Nanobody designs against a ribosomal RNA adenine methylase transferase domain

The target was the ribosomal RNA adenine methylase transferase N-terminal domain-containing protein from a Marinimicrobia bacterium.

Target sequence: MIFWLIEQLDFWSDAYIMMQREVAERLIADVGTKQYGRISVVTSVYLKKKICLNIPPEVFYPKPKVRSSLVKFTKRTKSIVRDAEFVKFNNLVRTAFSMRRKMIKNTLAGYDFSSEVKNSIDFTRRPETISPKEFAFLTKSIL

Starting nanobody, numbered sequentially: EVQLVESGGGVVQPGGSLRLSCVASRIDVSDSILAWYRQTPGNQRDWLATIYDQNKNTYADSVKGRFTVSRDNAKNTVYLQMNSLRPEDTALYYCRDLLYDYWGQGTLVTVSS

The predicted pose of the binder on its target:
């Protein structure tokens, strides 16, 4: 669903989606946190995301076993990752998170990067410490 | 389009200090990645530092410990604090946005007696 919203950016302004709390937490997770991952990164370059409401289970019938959250999505006015760059960006982020505990110098070893990004980004860092804009910079720097 | 305007260059004696500013427009500096470069005549621009957040910034070995970068989001400005300046630091200093590949006009720093 979220990737479908990204594909349809021209057709909506705000979206409110109810989901399991754990899914919402991964979507809004900040860099450096345990929940931060590929979906946090990829969605953040196109969307602003906010938990608006944690929904008490007693508002449902029958009462669910899991907690729910309402997430508001708004479009970023300007995305640092263009449509033509999306596949490279998504693949790079997926590769970096394939071994979450590994340094990106190891997981991204199959890529060639410009000297500028190699000077600027410490490749001994693990993917959970790399911000969405840093992943965008890596993508733009693939040779 | 992104615009970057450097300022703060000038003449300073060896051992002195100088702070350069780079004011950005049409982007928020907090949403981008900016870097400082310098260039001497006849040479390529040398990377000096990359600005992320206060605790994630990176520096070239030649300036590490002497130069510090910082960012003021309210003023949409990044800074290069240069301490313990040497004659070899004489150069034209540039601010660059690495995500959109925009350069400022440069500001001249001369270190001489």
């Amino acid at each position: 669903m979220i990737f479908w919203l990204i594909e349809q950016l021209d057709f909506w302004s705000d979206a409110y989606i109810m989901m399991q709390r754990e899914v919402a937490e991964r979507l809004i997770a900040d860099v450096g946190t345990k929940q931060y991952g590929r979906i946090s990164v990829v969605t953040s370059v196109y969307l602003k995301k906010k938990i608006c409401l944690n929904i008490p289970p007693e508002v449902f019938y029958p009462k669910p076993k899991v907690r729910s959250s309402l997430v508001k999505f708004t479009k970023r006015t300007k995305s640092i990752v263009r449509d033509a760059e999306f596949v490279k960006f998504n693949n790079l982020v997926r590769t970096a998170f394939s071994m979450r505990r590994k340094m990106i110098k190891n997981t991204l070893a199959g890529y060639d990067f410009s000297s500028e990004v190699k000077n600027s980004i410490d490749f001994t860092r693990r993917p959970e410490t790399i911000s969405p804009k840093e992943f965008a910079f890596l993508t733009k720097s693939i040779l | 389009e992104v615009q970057l305007v450097e300022s703060g260059g000038g003449v300073v004696q060896p051992g002195g200090s100088l702070r350069l500013s780079c004011v950005a427009s049409r982007i928020d500096v907090s949403d981008s990645i900016l870097a400082w470069y310098r260039q001497t005549p006849g040479n390529q621009r040398d990377w000096l530092a990359t600005i992320y957040d206060q605790n994630k910034n990176t520096y070239a070995d030649s300036v590490k410990g002497r130069f510090t970068v910082s960012r003021d989001n309210a003023k949409n400005t990044v800074y290069l604090q240069m301490n313990s300046l040497r004659p070899e630091d004489t150069a034209l200093y540039y601010c660059r946005d690495l995500l959109y590949d925009y350069w400022g006009q440069g500001t001249l720093v001369t270190v001489s007696s």

All structures and binding effects here were computed rather than measured, and they may be mistaken.

Design 1 made the CDR1 change S32G and was predicted to bind far worse than the starting nanobody. S32 had formed a backbone hydrogen bond to target K133, whereas the glycine version could not be placed reliably on the target. Glycine has the same backbone bonding groups, so its extra flexibility may have unsettled the loop.

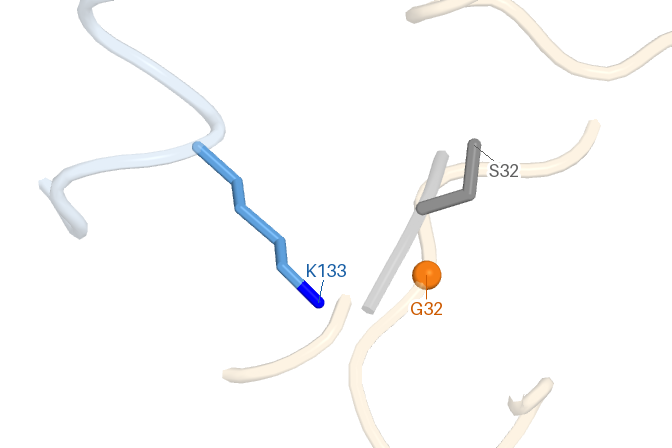
S32G is shown with target K133, with the old side chain in gray, the new one in orange and target residues in blue. Here and below, any dashes link polar atoms that lie close in one sampled model; the discussion ignores those that don't recur across predictions.

Design 2, L98F in CDR3, was computed to be favorable. Leucine had rested against target F137, and phenylalanine kept that contact while also reaching target E116. The larger ring probably covered more of this helical surface. Elsewhere, binder W47 met target E116 and binder T58 gained contacts with target N119 and S120, although binder Y52 left target I121. This design became the parent sequence.

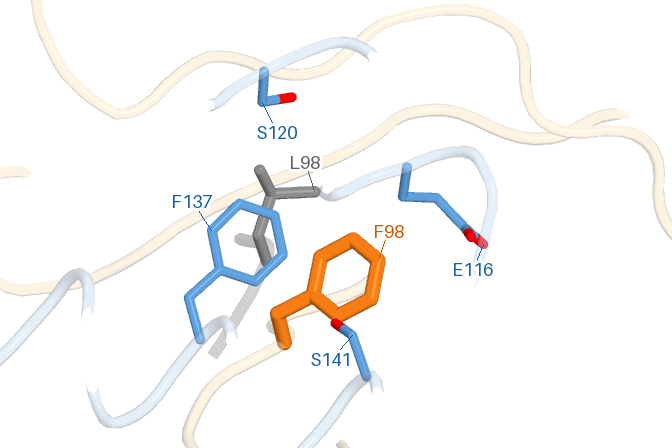
L98F is shown with target E116, S120, F137 and S141.

Design 3 combined D31Q/Y52W, and the modelled interface deteriorated. In CDR1, D31 had only grazed target K133, while glutamine made a backbone hydrogen bond to it. In CDR2, tryptophan spread over target S120, I121, E134 and F137 but lacked the tyrosine's hydrogen bond to E134. Binder S30 also lost its bond to target K133, and binder L99 came away from target I80 and F137. The broader contact at 52 may not have repaid those losses, though the two changes were not tested separately.

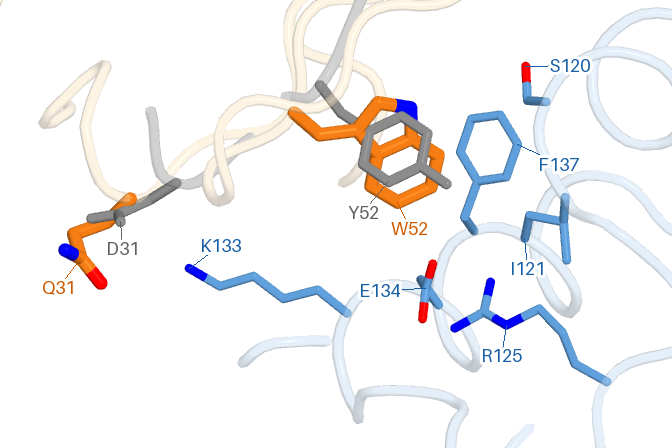
D31Q/Y52W is shown with target S120, I121, R125, K133, E134 and F137.

Design 4, S32T/I33W in CDR1, was less likely to bind, by the model. The faint contact of S32 with target K133 disappeared with threonine. Tryptophan kept the isoleucine's contacts with target K133 and F137 and added E134, while the backbone hydrogen bond to K133 moved from binder S30 to D31. Added bulk may have shifted the loop, but either change could have been responsible.

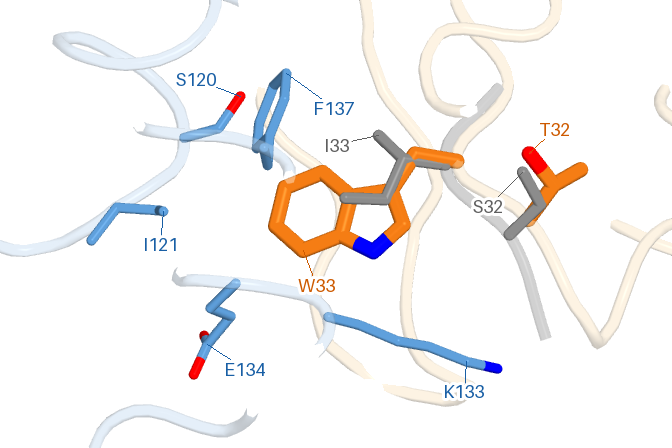
S32T/I33W is shown with target S120, I121, K133, E134 and F137.

With I33L/T58N, design 5 was predicted to bind worse than the parent sequence. Leucine lay against target K133 and F137, as isoleucine had, and also touched E134. In CDR2, T58 had fitted against target N119 and S120 and hydrogen-bonded to S120, whereas asparagine made only a bond to the S120 backbone. Binder D31 gained a salt bridge with target R76, and binder W47 lost target E116. With gains and losses mixed, the contacts did not single out a cause.

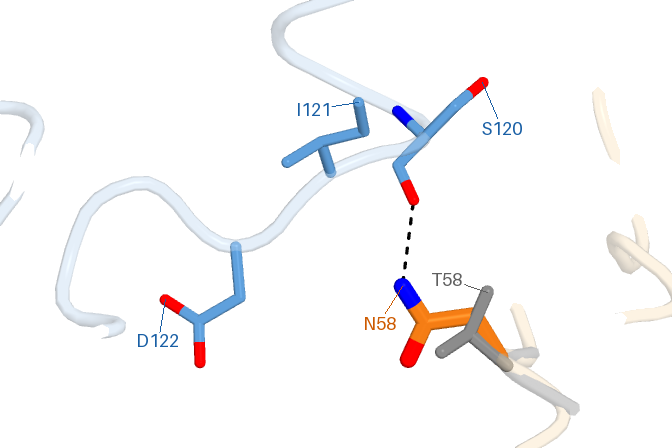
T58N is shown with target S120, I121 and D122, with the old binder superimposed on the new pose.

The CDR3 change L99T in design 6 was predicted to be harmful. L99 had nestled among target I80, K133, A136, F137 and K140, with a backbone hydrogen bond to K140. Threonine retained only I80, although binder Y52 picked up target F137. These target residues, including the carbon stems of the lysines, offer a largely nonpolar surface that a shorter, more polar side chain probably covered poorly.

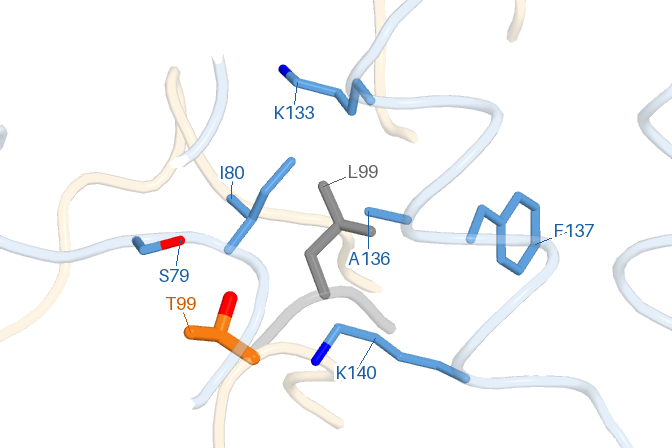
L99T is shown with target S79, I80, K133, A136, F137 and K140.

Design 7 carried L99K and was computed to be strongly unfavorable. No dependable binding arrangement emerged to replace the leucine's contacts. Lysine is long enough for the site, but it would bring a positive charge to a nonpolar patch flanked by target K133 and K140, which plausibly explained the result.

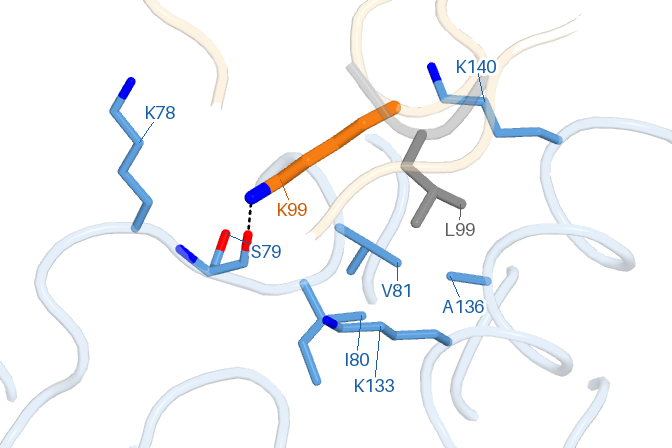
L99K is shown with target K78, S79, I80, V81, K133, A136 and K140.

For design 8, T50S/L99Q, the modelled interface deteriorated sharply, and the nanobody's position on the target became uncertain. In the parent sequence, T50 of CDR2 had only brushed target S120, while L99 had been extensively engaged. A polar amide at 99 was therefore the likelier cause, although a contribution from T50S could not be excluded.

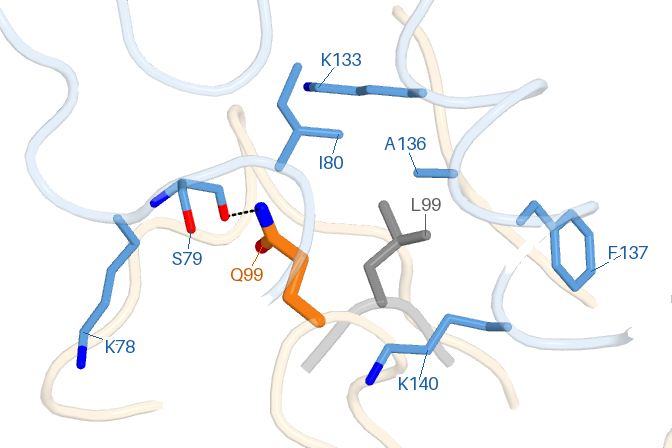
L99Q is shown with target K78, S79, I80, K133, A136, F137 and K140.

Design 9, S32Y/L99W, was much less likely to bind, by the model, and gave no trustworthy complex. Large aromatic side chains replaced both a serine at the edge of target K133 and the leucine between target I80 and F137. Tryptophan may have been too bulky despite being hydrophobic, but the tyrosine could also have disturbed CDR1.

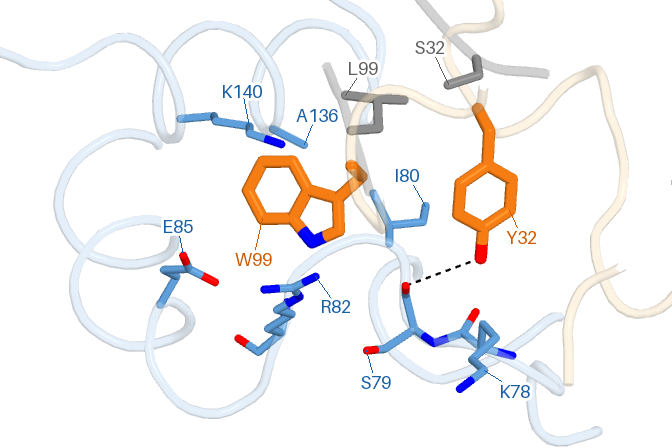
S32Y/L99W is shown with target K78, S79, I80, R82, E85, A136 and K140.

Design 10 introduced D31G/F98W and was predicted to bind much worse. D31 had made marginal contact with target K133, and F98 had lain against target E116 and F137. The model found no convincing placement for the new sequence, so a looser CDR1 and an oversized ring at 98 both remained possible explanations.

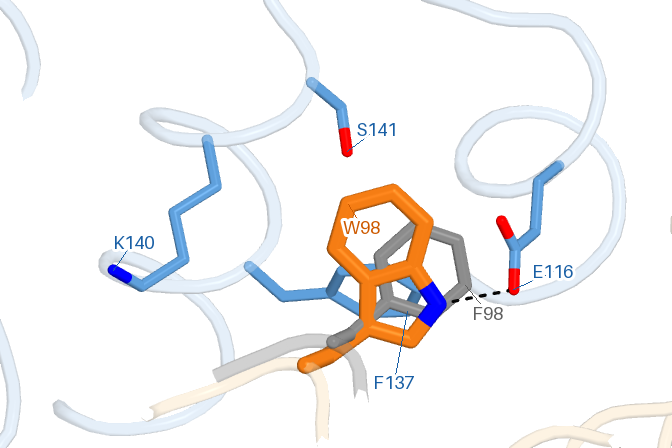
F98W is shown with target E116, F137, K140 and S141.

In design 11, Y52T/F98Y, the modelled interface improved. Threonine preserved both the contact and the hydrogen bond that Y52 had made with target E134, so that role did not need a ring. Tyrosine at 98 stayed against target E116 and F137 and added a hydrogen bond to target S120. Binder D31, I33 and D53 gained contacts with target K133, E134 and S131, respectively, while binder S30 lost target K133 and binder Y37 and W47 lost target E116. The smaller residue at 52 may have let CDR2 settle closer, and the new hydroxyl at 98 may also have helped. Both changes passed into the parent sequence.

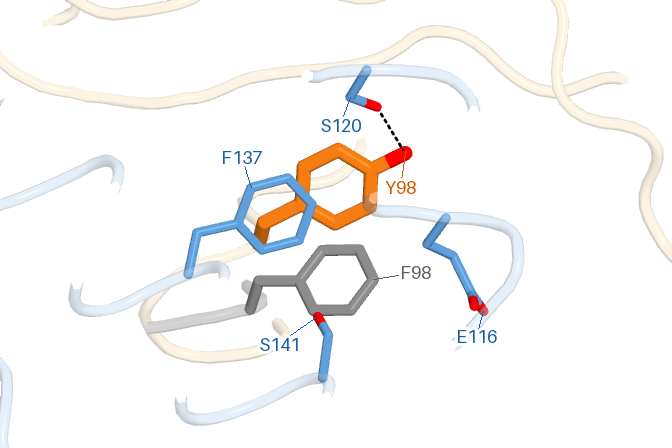
F98Y is shown with target E116, S120, F137 and S141.

Design 12, T58N/Y98L, was predicted to bind better than that new parent sequence. Asparagine, like threonine, hydrogen-bonded to the backbone of target N119 and sat against target S120. Leucine gave up the tyrosine's contacts with target E116 and S120, kept F137 and gained a backbone hydrogen bond to target K140. Binder D31 formed a backbone bond to target K133 and binder L99 reached target A136, though L99 and binder Y100 left target I80, and binder R96 came near the like charge of target K140.

This pair was carried forward as well, although the contacts did not clearly explain the gain. T58N had appeared in the less favorable design 5, and replacing L98 had been predicted to help in design 2, so the effects at these positions probably depended on the surrounding residues.

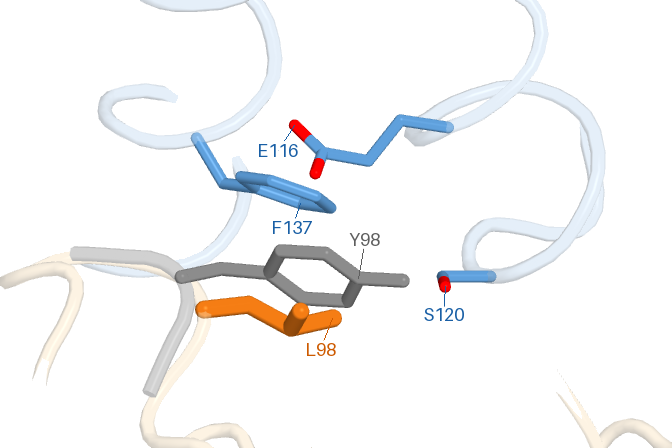
Y98L is shown with target E116, S120 and F137.

Design 13, K56S/Y100D, was predicted to bind about as well as the parent sequence. In CDR2, K56 had leaned on target R125, and serine hydrogen-bonded to it instead. In CDR3, aspartate turned the tyrosine's contact with target K78 into a salt bridge. Binder Y102 lost its hydrogen bond to that lysine, binder I33 left target K133, and binder R96 moved away from target K140. Gains and losses apparently balanced, and the parent sequence was retained.

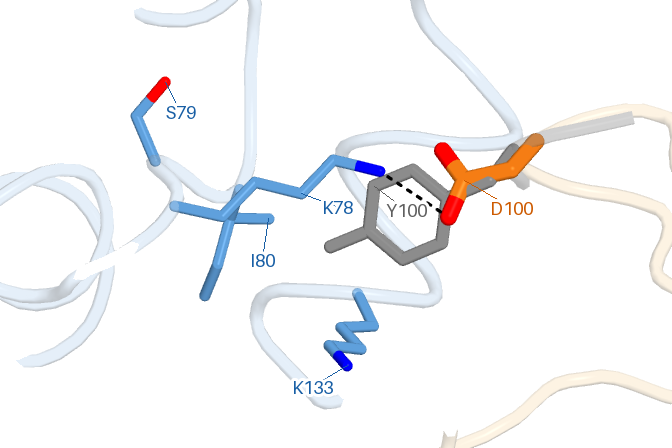
Y100D is shown with target K78, S79, I80 and K133.

The CDR2 pair Q54S/N57L in design 14 was computed to be neutral and was not kept. Q54 had touched target V31, S131 and E134, and serine exchanged those contacts for a hydrogen bond to E134, seemingly an even trade. Neither asparagine nor leucine at 57 engaged the target consistently.

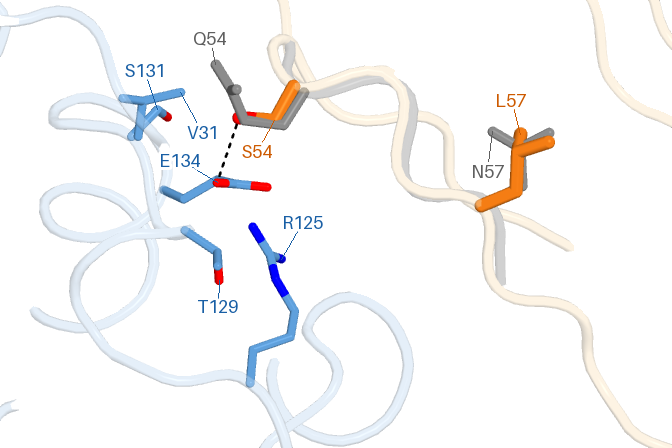
Q54S/N57L is shown with target V31, R125, T129, S131 and E134.

Design 15, L99A, was predicted to be very harmful. Leucine had covered target K133, A136 and F137 and made a backbone hydrogen bond to target K140, whereas alanine scarcely reached K140. Binder L98 and Y102 also lost their bonds to target K140 and K78, respectively. New contacts from binder N58 to target S120 and from binder Y100 to target I80 did not compensate. Since alanine is also nonpolar, the result suggested that leucine's size and shape mattered, perhaps by holding the rest of CDR3 in place.

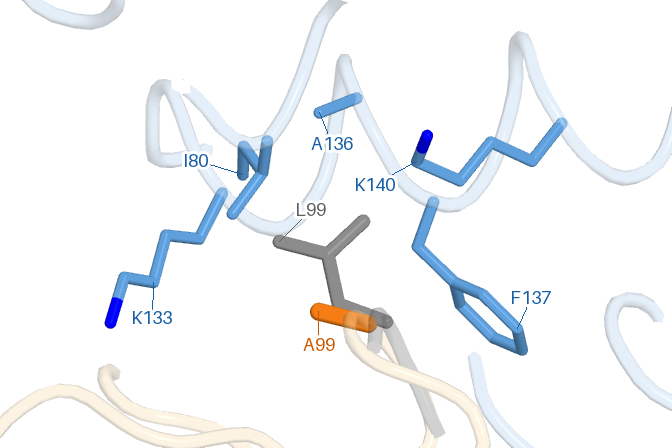
L99A is shown with target I80, K133, A136, F137 and K140.

With D28L/Q54S, design 16 left the modelled interface about as good as before, and the parent sequence stood. Position 28 in CDR1 had no lasting target contact as either aspartate or leucine. Serine at 54 again replaced the glutamine's wider contacts with a hydrogen bond to target E134, supporting the idea that either polar residue suited this spot.

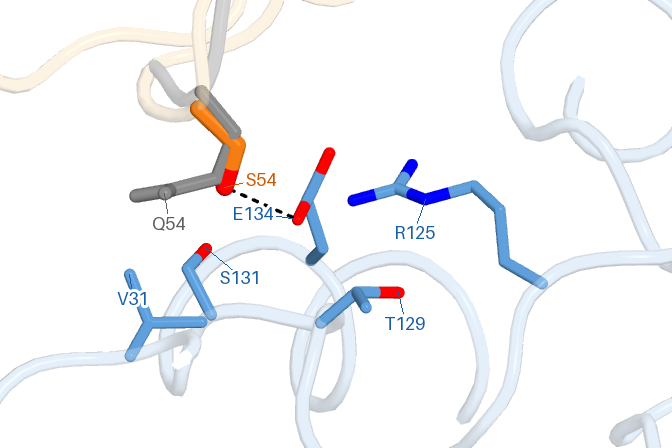
Q54S is shown with target V31, R125, T129, S131 and E134.

Design 17 made Y100D alone, which was predicted to be harmless but no help. Aspartate again formed a salt bridge with target K78, where tyrosine had simply rested, and binder Y102 again lost its hydrogen bond to K78. The new charge pair probably did little more than replace the interactions it displaced.

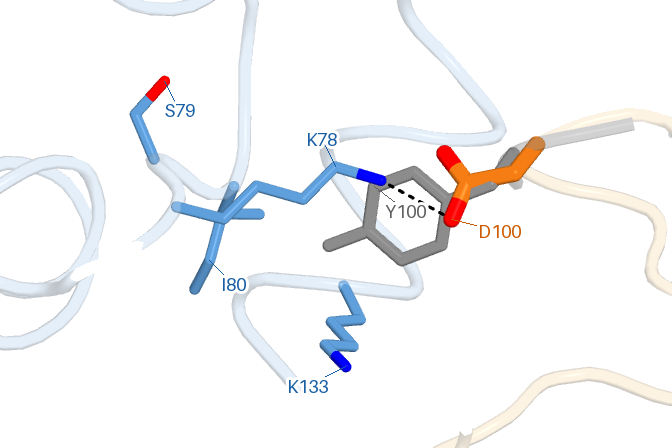
Y100D is shown with target K78, S79, I80 and K133.

Design 12 was the best overall and was predicted to bind far better than the starting nanobody, with a confidently modelled interface. It differed from the start only by Y52T/T58N, because position 98 had returned to leucine by way of phenylalanine and tyrosine.

Final sequence: EVQLVESGGGVVQPGGSLRLSCVASRIDVSDSILAWYRQTPGNQRDWLATITDQNKNNYADSVKGRFTVSRDNAKNTVYLQMNSLRPEDTALYYCRDLLYDYWGQGTLVTVSS

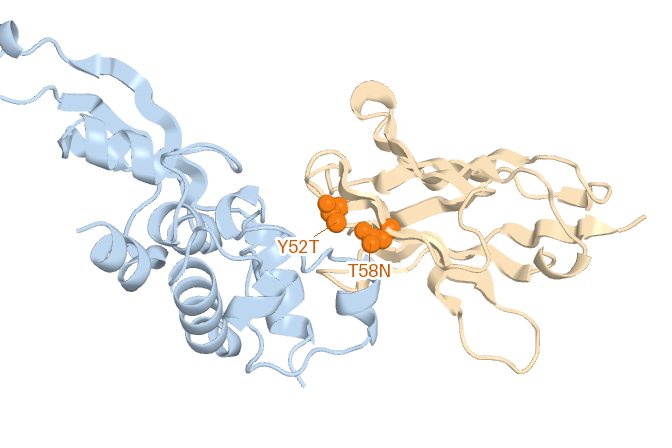
The final complex is shown with the target in pale blue, the binder in pale orange and the side chains that differ from the start as orange spheres.

The predictions favored a binder that covered target F137 and its helix neighbors with medium-sized hydrophobic side chains, namely I33, L98 and above all L99. Every design that replaced binder L99 was predicted to bind worse, whether the substitute was small, polar, charged or bulky. Position 98 also accommodated phenylalanine or tyrosine, depending on context. Around this core, the favored binder used compact polar residues, with T50 and N58 at target S120 and N119, T52 at target E134 and D53 at target S131. Binder D31 and R96 supplied salt bridges to target K133 and E116.

The predictions argued for keeping binder S32 and particularly against glycine there. They also counselled caution with tryptophan at 33, 52, 98 or 99, although each was tried only alongside another change. Binder positions 28, 54, 56, 57 and 100 tolerated the substitutions tried, but new hydrogen bonds or salt bridges from 54, 56 and 100 brought no predicted gain.